User: The target is an RNA polymerase sigma-70 region 2 domain-containing protein from unclassified Nocardioides.

Target sequence: MSTVDASRGAKPDADLLLCLAETAPGPDRVRLERQVVRLHKMMARDIARCYVPLGVEQGRATRLALAALLRAVRTYDHSIRLDFERYATSLIQLELSRSLQSR

Starting antibody Fv, with heavy (HC) and light (LC) chains each numbered sequentially: VH: EVQLVESGGGLVQPGGSLRLSCAASGFPISIFGMHWVRQAPGKGLEWVAGIDTYKGSTYYADSVKGRFTISADTSKNTAYLQMNSLRAEDTAVYYCARSDSWAVGDLPYWGQGTLVTVSS VL: DIQMTQSPSSLSASVGDRVTITCRASQDIGKVYAWYQQKPGKAPKLLISWITPFQSGVPSRFSGSGSGTDFTLTISSLQPEDFATYYCQQSYDYPVTFGQGTKVEIK

Predicted complex (target, then binder):
Amino acid sequence: MSTVDASRGAKPDADLLLCLAETAPGPDRVRLERQVVRLHKMMARDIARCYVPLGVEQGRATRLALAALLRAVRTYDHSIRLDFERYATSLIQLELSRSLQSR
Amino acid sequence: EVQLVESGGGLVQPGGSLRLSCAASGFPISIFGMHWVRQAPGKGLEWVAGIDTYKGSTYYADSVKGRFTISADTSKNTAYLQMNSLRAEDTAVYYCARSDSWAVGDLPYWGQGTLVTVSS
Amino acid sequence: DIQMTQSPSSLSASVGDRVTITCRASQDIGKVYAWYQQKPGKAPKLLISWITPFQSGVPSRFSGSGSGTDFTLTISSLQPEDFATYYCQQSYDYPVTFGQGTKVEIK
């Protein structure tokens, strides 16, 4: 979560990659979306770890966070007016918070 | 269950100070955004301050900047609003609220509110 | 700061009426909005959120729409428990801001 500014110049822009994916042929779209997922897996795992002390089983927390990350990649567009990491964080935390309520 | 209970409101003279507390239960405040929202008698809602307890970042409405300080004590699971240099226009019910995310300020959880009256 | 302007400031309606409340942001906030209901003496209740459009315990007669600068809350068939004040909110940028409120009263 805290590394966005420090790594910005070295890391492909998720907003640009997803903009390109929007108009790409099917296979190219899938490839670009997978790249964005790969770039953000650590962020999703870090958020998930925050919920383990609250009673969400670690494997389940990770799976929920990664599923939410994939949903964020698939639903992202610039009309949301958030950068991708802010958008993805909100979806991941929503999903993890829902899992606490359903136990 | 999630609960937020505000305390510390009361009558105070202009120029005075109060510290409001928001005791949280059912979740650790360390992973959620905590906010204060006030409502003057007969008026609408005004967001006052917010804290991202994960990063420690604080944010304030222009009307209170420099006079109010939001803070959190994770060991007591309590958020605070230190209010200094109080003015008559600060008279309001002060609500504590929690968001589900550090990234957005949607507020699904609210306390009952505590009344602050600033009057000579 | 982003200003949120609601209209109308108040309205009178009967049970069963369709009610529409609008909110305008002073700049493009995309979809980063929310709507709240507040009854006298109570804390506000979140009704509609851009990230969670279906809140638990919120009747389906409430719906929200909009993107950019113009947003609408619709109550499709007003019920007695819906007489309250409604607020829009943006959380796109700090400071978070609310609209001034719309009071829905019994005709």

All structures and effects on binding here are computed predictions, not measurements.

Does the HC K55Y/LC K31N design show enhanced affinity over the starting one?

Advisor: No, predicted affinity is greatly diminished. At the start, HC Lys55 has no stable partner and LC Lys31 only grazes target Ser79 and Ile80. The substitutions remove two positive charges, but the variant cannot be placed reliably, so contacts do not explain the drop. The starting design remains the incumbent.

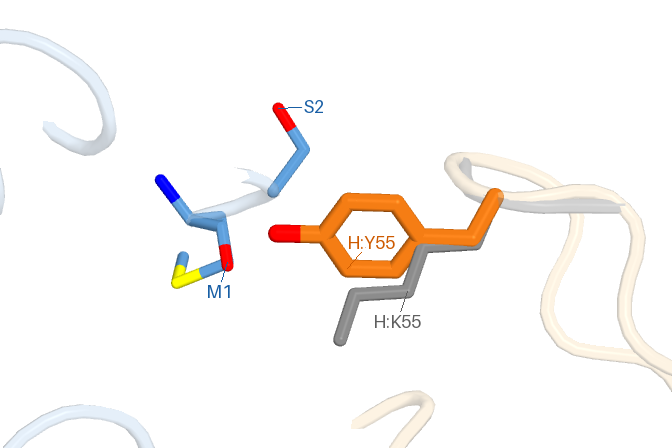
HC K55Y is overlaid on the earlier pose near target Met1 and Ser2, with the old side chain gray, the new one orange and target residues blue. In every panel, a dashed line is a polar contact in that particular model; the text follows the consensus of the predictions, so the two can differ.

User: In what direction, if any, would HC S101D/LC I51W move binding?

Advisor: Sharply downward, by prediction. In the incumbent, HC Ser101 rests against target Ser90 and hydrogen-bonds to target Gln93, while LC Ile51 meets target Leu94. No dependable pose emerges for the variant. Charge at the first site or bulk at the second may fit poorly against this helix.

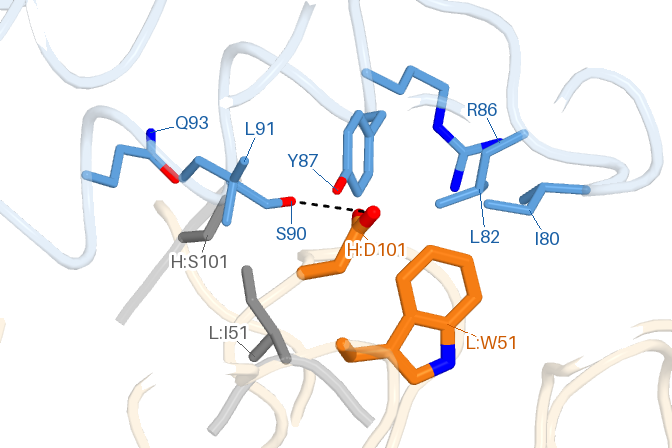
LC I51W and HC S101D are shown with target residues including Tyr87, Ser90, Leu91 and Gln93.

User: Briefly: HC P28L/K55S and binding?

Advisor: The pair is predicted to impair it. HC Pro28 lies against target Leu54, and HC Lys55 has no lasting contact. Proline may help shape CDR-H1, but the variant's placement is uncertain, and neither substitution can be singled out.

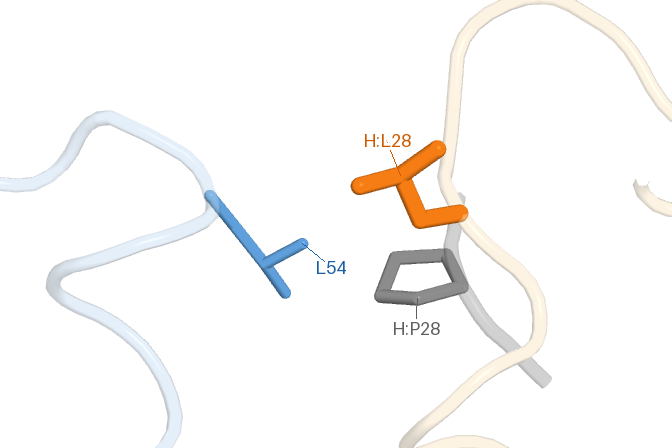
HC P28L is shown beside target Leu54.

User: Does HC P28I with LC G30K/K31F show enhanced affinity over the incumbent?

Advisor: No, modelled affinity is much diminished. Besides the proline on target Leu54, this replaces two CDR-L1 residues that skim the target loop at Ser79 and Ile80. Larger side chains might crowd that loop, though there is no trustworthy new pose to check.

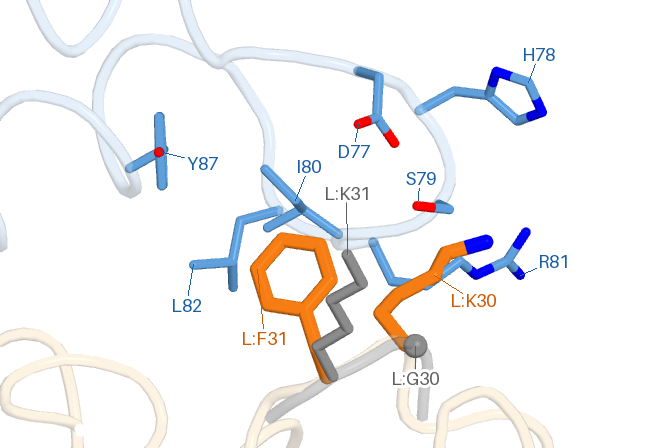
LC G30K/K31F is overlaid on the earlier pose beside target residues including Ser79, Ile80 and Arg81.

User: Which way, if any, would HC S30R/LC P53R move binding?

Advisor: Upward in the prediction, making this the incumbent. Neither old residue has a steady contact; now HC Arg30 leans on target Cys50, while LC Arg53 stays free. The pose shifts: HC Lys55 forms a salt bridge with target Glu85, which HC Trp102 also touches, and HC Phe32 meets target Gln93. Meanwhile HC Pro28 leaves target Leu54 and HC Ser101 leaves target Gln93. The gain may reflect this rearrangement as much as either arginine's own contacts.

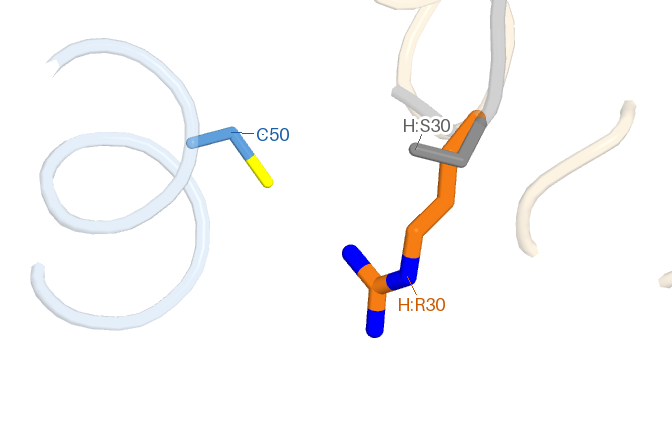
HC S30R is shown with target Cys50, the old binder overlaid on the new pose.

User: In short, what does HC P28Q/F32Y do to binding?

Advisor: It impairs predicted binding. HC Pro28 sits against target Cys50 in the incumbent, whereas glutamine only brushes target Leu54. HC Tyr32 trades phenylalanine's packing on target Gln93 for a hydrogen bond to target Ser97. The backbone bond to target Arg86 also passes from HC Val104 to HC Ala103. The new polar contact apparently does not repay the lost packing here.

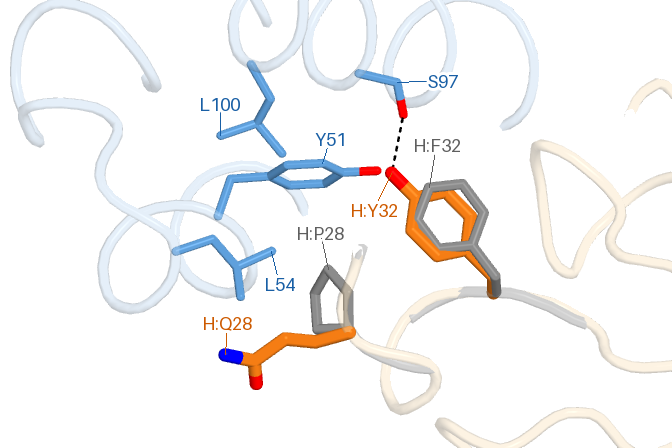
HC P28Q/F32Y is shown with target Tyr51, Leu54, Ser97 and Leu100, the old binder overlaid on the new pose.

User: Does HC D100V/LC S91I enhance affinity over the incumbent?

Advisor: Yes, computed affinity is enhanced, and both substitutions carry forward. HC Val100, like the aspartate, lightly touches target Ser90 and Gln93, and it also grazes target Leu94. LC Ile91 loses serine's backbone hydrogen bond to target Arg86. HC Pro28 returns to target Leu54 and HC Ser101 bonds to target Ser90, while the target Glu85 contacts disappear. Removing a charge near a hydrophobic surface may help, but that change is not isolated.

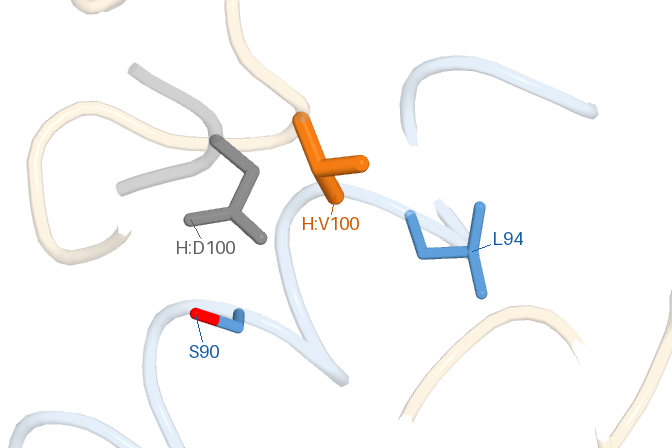
HC D100V is shown with target Ser90 and Leu94.

User: In what direction, if any, would HC P28Q/F32Y/T53I/V104T move binding?

Advisor: Upward, as modelled, so this becomes the incumbent. HC Gln28 keeps proline's contact with target Leu54. HC Tyr32 hydrogen-bonds to target Tyr51 and Ser97, which phenylalanine, lacking a hydroxyl, only skims. HC position 53 stays out of contact, and HC Thr104 exchanges valine's packing on target Leu82 for a light touch on target Ser90. Since HC P28Q/F32Y alone loses on an earlier incumbent, its value seems to depend on the surrounding substitutions.

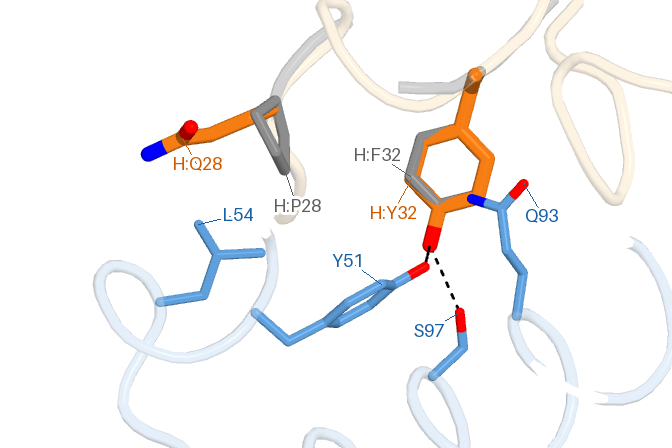
HC P28Q/F32Y is shown with target Tyr51, Leu54, Gln93 and Ser97.

User: Briefly: LC D28G/V32I/I51Y/F54H and binding?

Advisor: A large predicted impairment. LC Gly28 forfeits aspartate's salt bridge to target Arg81, and LC His54 loses phenylalanine's contacts with target Arg71, Leu91 and Arg98. LC Tyr51 holds target Leu94 but releases target Ser90 and Leu91, while LC Ile32 packs as valine does. Losing both a charge pair and hydrophobic packing plausibly explains the fall.

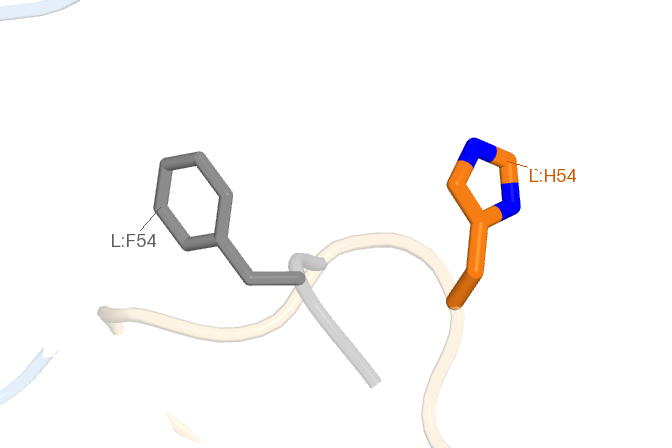
LC F54H is shown with the old binder overlaid on the new pose and no target residue near enough to draw.

User: Does HC Y54F/A103Q with LC F54Y show enhanced affinity?

Advisor: No, expected affinity is strongly diminished. In the incumbent, HC Tyr54 touches target Cys50, LC Phe54 lies on target Arg71 and Leu91, and HC Ala103 nestles against target Arg86 and Thr89. The variant has no reliable placement, so the larger glutamine cannot be separated from the two hydroxyl changes as a cause.

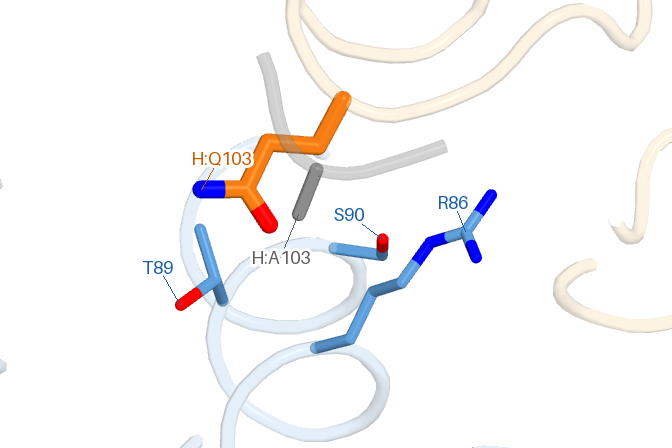
HC A103Q is shown with target Arg86, Thr89 and Ser90.

User: Which way, if any, would HC Y32R with LC G30E/K31L move binding?

Advisor: Steeply downward, by prediction. HC Tyr32 bridges target Tyr51 and Ser97, LC Lys31 pairs backbone to backbone with target Ile80, and LC Gly30 skims the same loop. The new contacts are unresolved, but arginine may be unable to copy tyrosine's bridge, and replacing glycine may disturb the loop pairing.

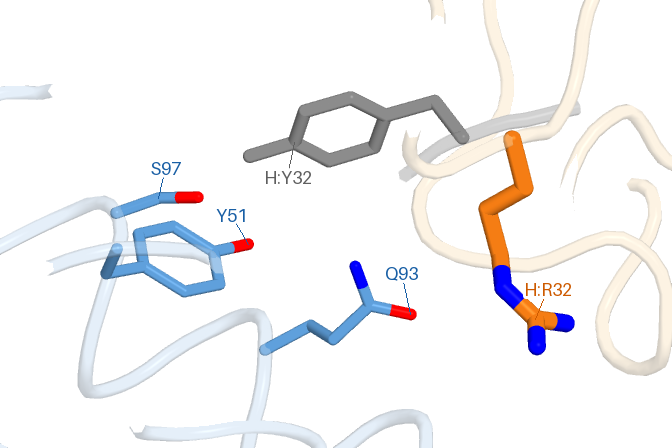
HC Y32R is overlaid on the earlier pose with target Tyr51, Gln93 and Ser97.

User: In short, what does HC R30F/Y54R with LC W50L do to binding?

Advisor: It improves predicted binding and becomes the incumbent. Both HC positions lose touch with target Cys50. LC Leu50 keeps tryptophan's hydrophobic partners, target Ile80, Leu82 and Tyr87, but vacates target Ser90, which now hydrogen-bonds to HC Thr104. LC Ile51 also gains target Tyr87. The smaller leucine may let its neighbors settle in, although the HC substitutions could contribute too.

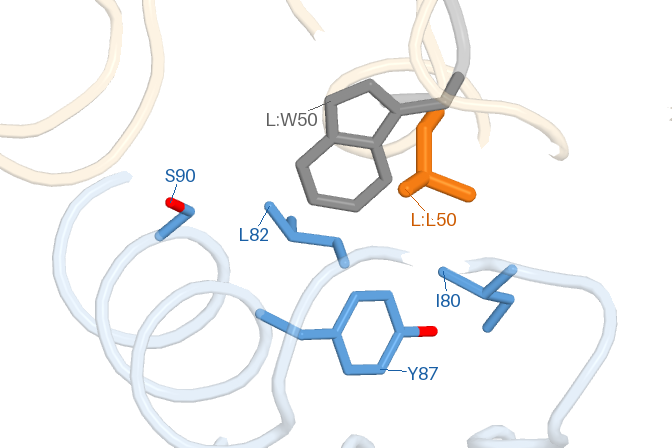
LC W50L is shown with target Ile80, Leu82, Tyr87 and Ser90.

User: Does HC A103K/LC Y92L show enhanced affinity over the incumbent?

Advisor: No, computed affinity is greatly diminished. HC Lys103 retains alanine's contacts but brings a positive charge near target Arg86. LC Leu92 gains a backbone bond to that arginine while losing tyrosine's hydrogen bond and packing with target Arg81. The bonds from HC Thr104 to target Ser90 and from LC Ser67 to target Ser79 also go. Repulsion, lost bonds or both could be responsible.

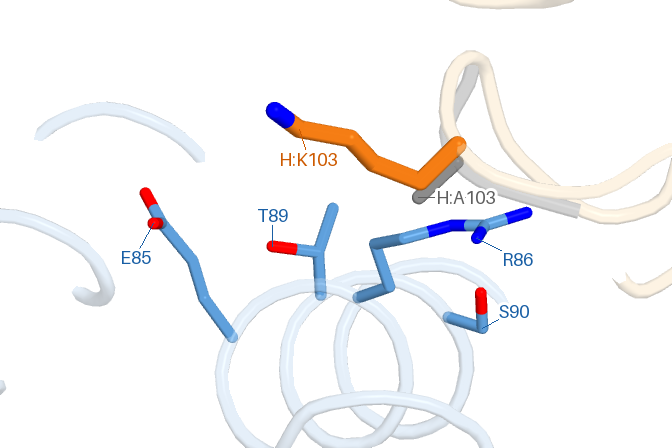
HC A103K is shown with target Glu85, Arg86, Thr89 and Ser90.

User: In what direction, if any, would HC Y59R/A103G/Y109F with LC D28S move binding?

Advisor: Far downward, as modelled. HC Tyr59 has no steady partner, but the other substitutions remove groups at the interface: HC Ala103's methyl by target Arg86 and Thr89, the hydroxyl of HC Tyr109, which bonds to target Gln101, and LC Asp28's charge opposite target Arg81. These losses may add up, though the variant yields no credible pose.

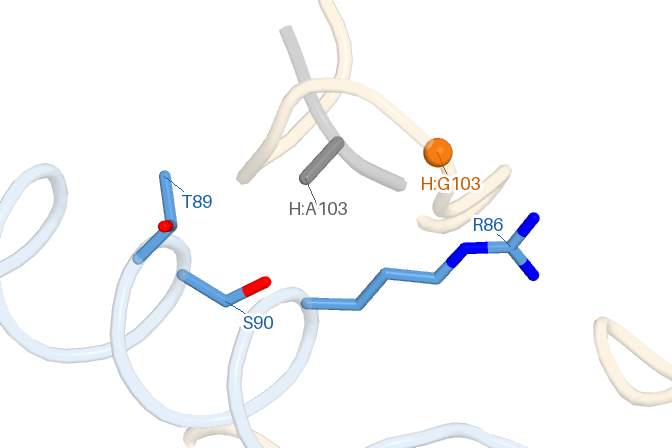
HC A103G is shown with target Arg86, Thr89 and Ser90.

User: Briefly: LC L50Y/F54L/Y92H and binding?

Advisor: The set is predicted to impair it. LC Tyr50 misses target Leu82, LC Leu54 loses phenylalanine's packing on target Thr75 and Leu91, and LC His92 touches target Arg81 without tyrosine's hydrogen bond. The HC Thr104 and LC Ser67 bonds vanish again. A new salt bridge from LC Lys31 to target Asp77 seems insufficient to compensate.

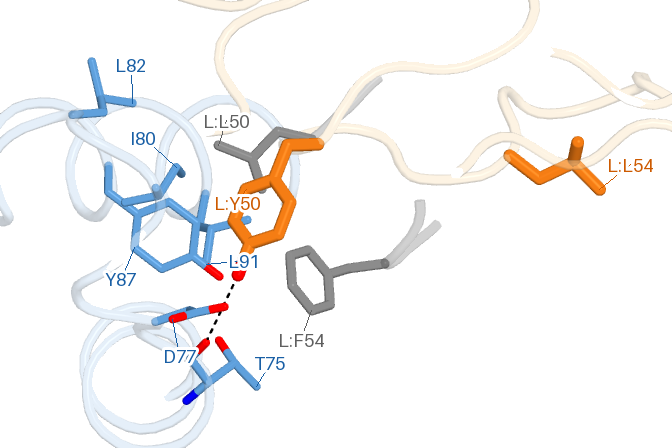
LC L50Y/F54L is shown with target residues including Thr75, Ile80, Leu82, Tyr87 and Leu91.

User: Which design is best overall?

Advisor: The incumbent, carrying HC P28Q/S30F/F32Y/T53I/Y54R/D100V/V104T and LC W50L/P53R/S91I. It is predicted to bind far better than the start, with a confidently modelled interface.

Its sequence: VH: EVQLVESGGGLVQPGGSLRLSCAASGFQIFIYGMHWVRQAPGKGLEWVAGIDIRKGSTYYADSVKGRFTISADTSKNTAYLQMNSLRAEDTAVYYCARSVSWATGDLPYWGQGTLVTVSS VL: DIQMTQSPSSLSASVGDRVTITCRASQDIGKVYAWYQQKPGKAPKLLISLITRFQSGVPSRFSGSGSGTDFTLTISSLQPEDFATYYCQQIYDYPVTFGQGTKVEIK

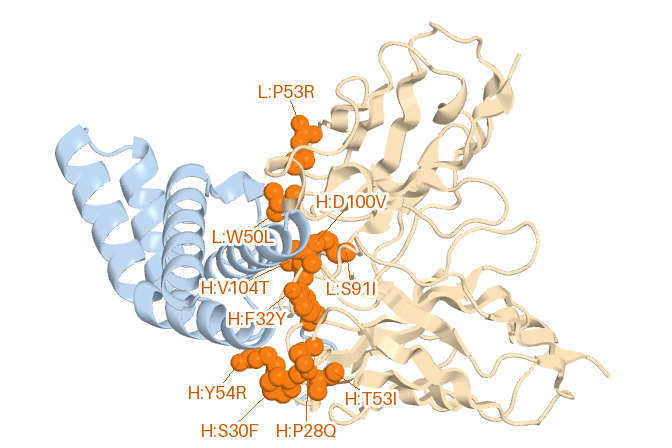
The final complex is shown with the target pale blue, the binder pale orange and side chains that differ from the start as orange spheres.

User: What does this target want from a binder?

Advisor: Along the target helix from Arg86 to Gln93, the predictions favor small, uncharged CDR-H3 residues around HC Trp102: HC Ala103 against target Arg86 and Thr89, and HC Ser101 and Thr104 bonding to target Ser90. HC Ile31 covers target Cys50 and Tyr51. Tyrosines supply further hydrogen bonds, HC Tyr32 to target Tyr51 and Ser97, and HC Tyr109 to target Gln101.

On the light chain, they favor hydrophobic LC Leu50, Ile51 and Phe54 over target Ile80, Leu82, Tyr87, Leu91 and Leu94. They also favor holding target Arg81 with acidic LC Asp28 and aromatic LC Tyr92.

Designs fare worse when they replace HC Ala103, LC Asp28, Gly30, Lys31, Phe54 or Tyr92, or put an aromatic ring at LC position 51. Those substitutions all come in combinations, so they are changes to treat cautiously rather than proven individual causes.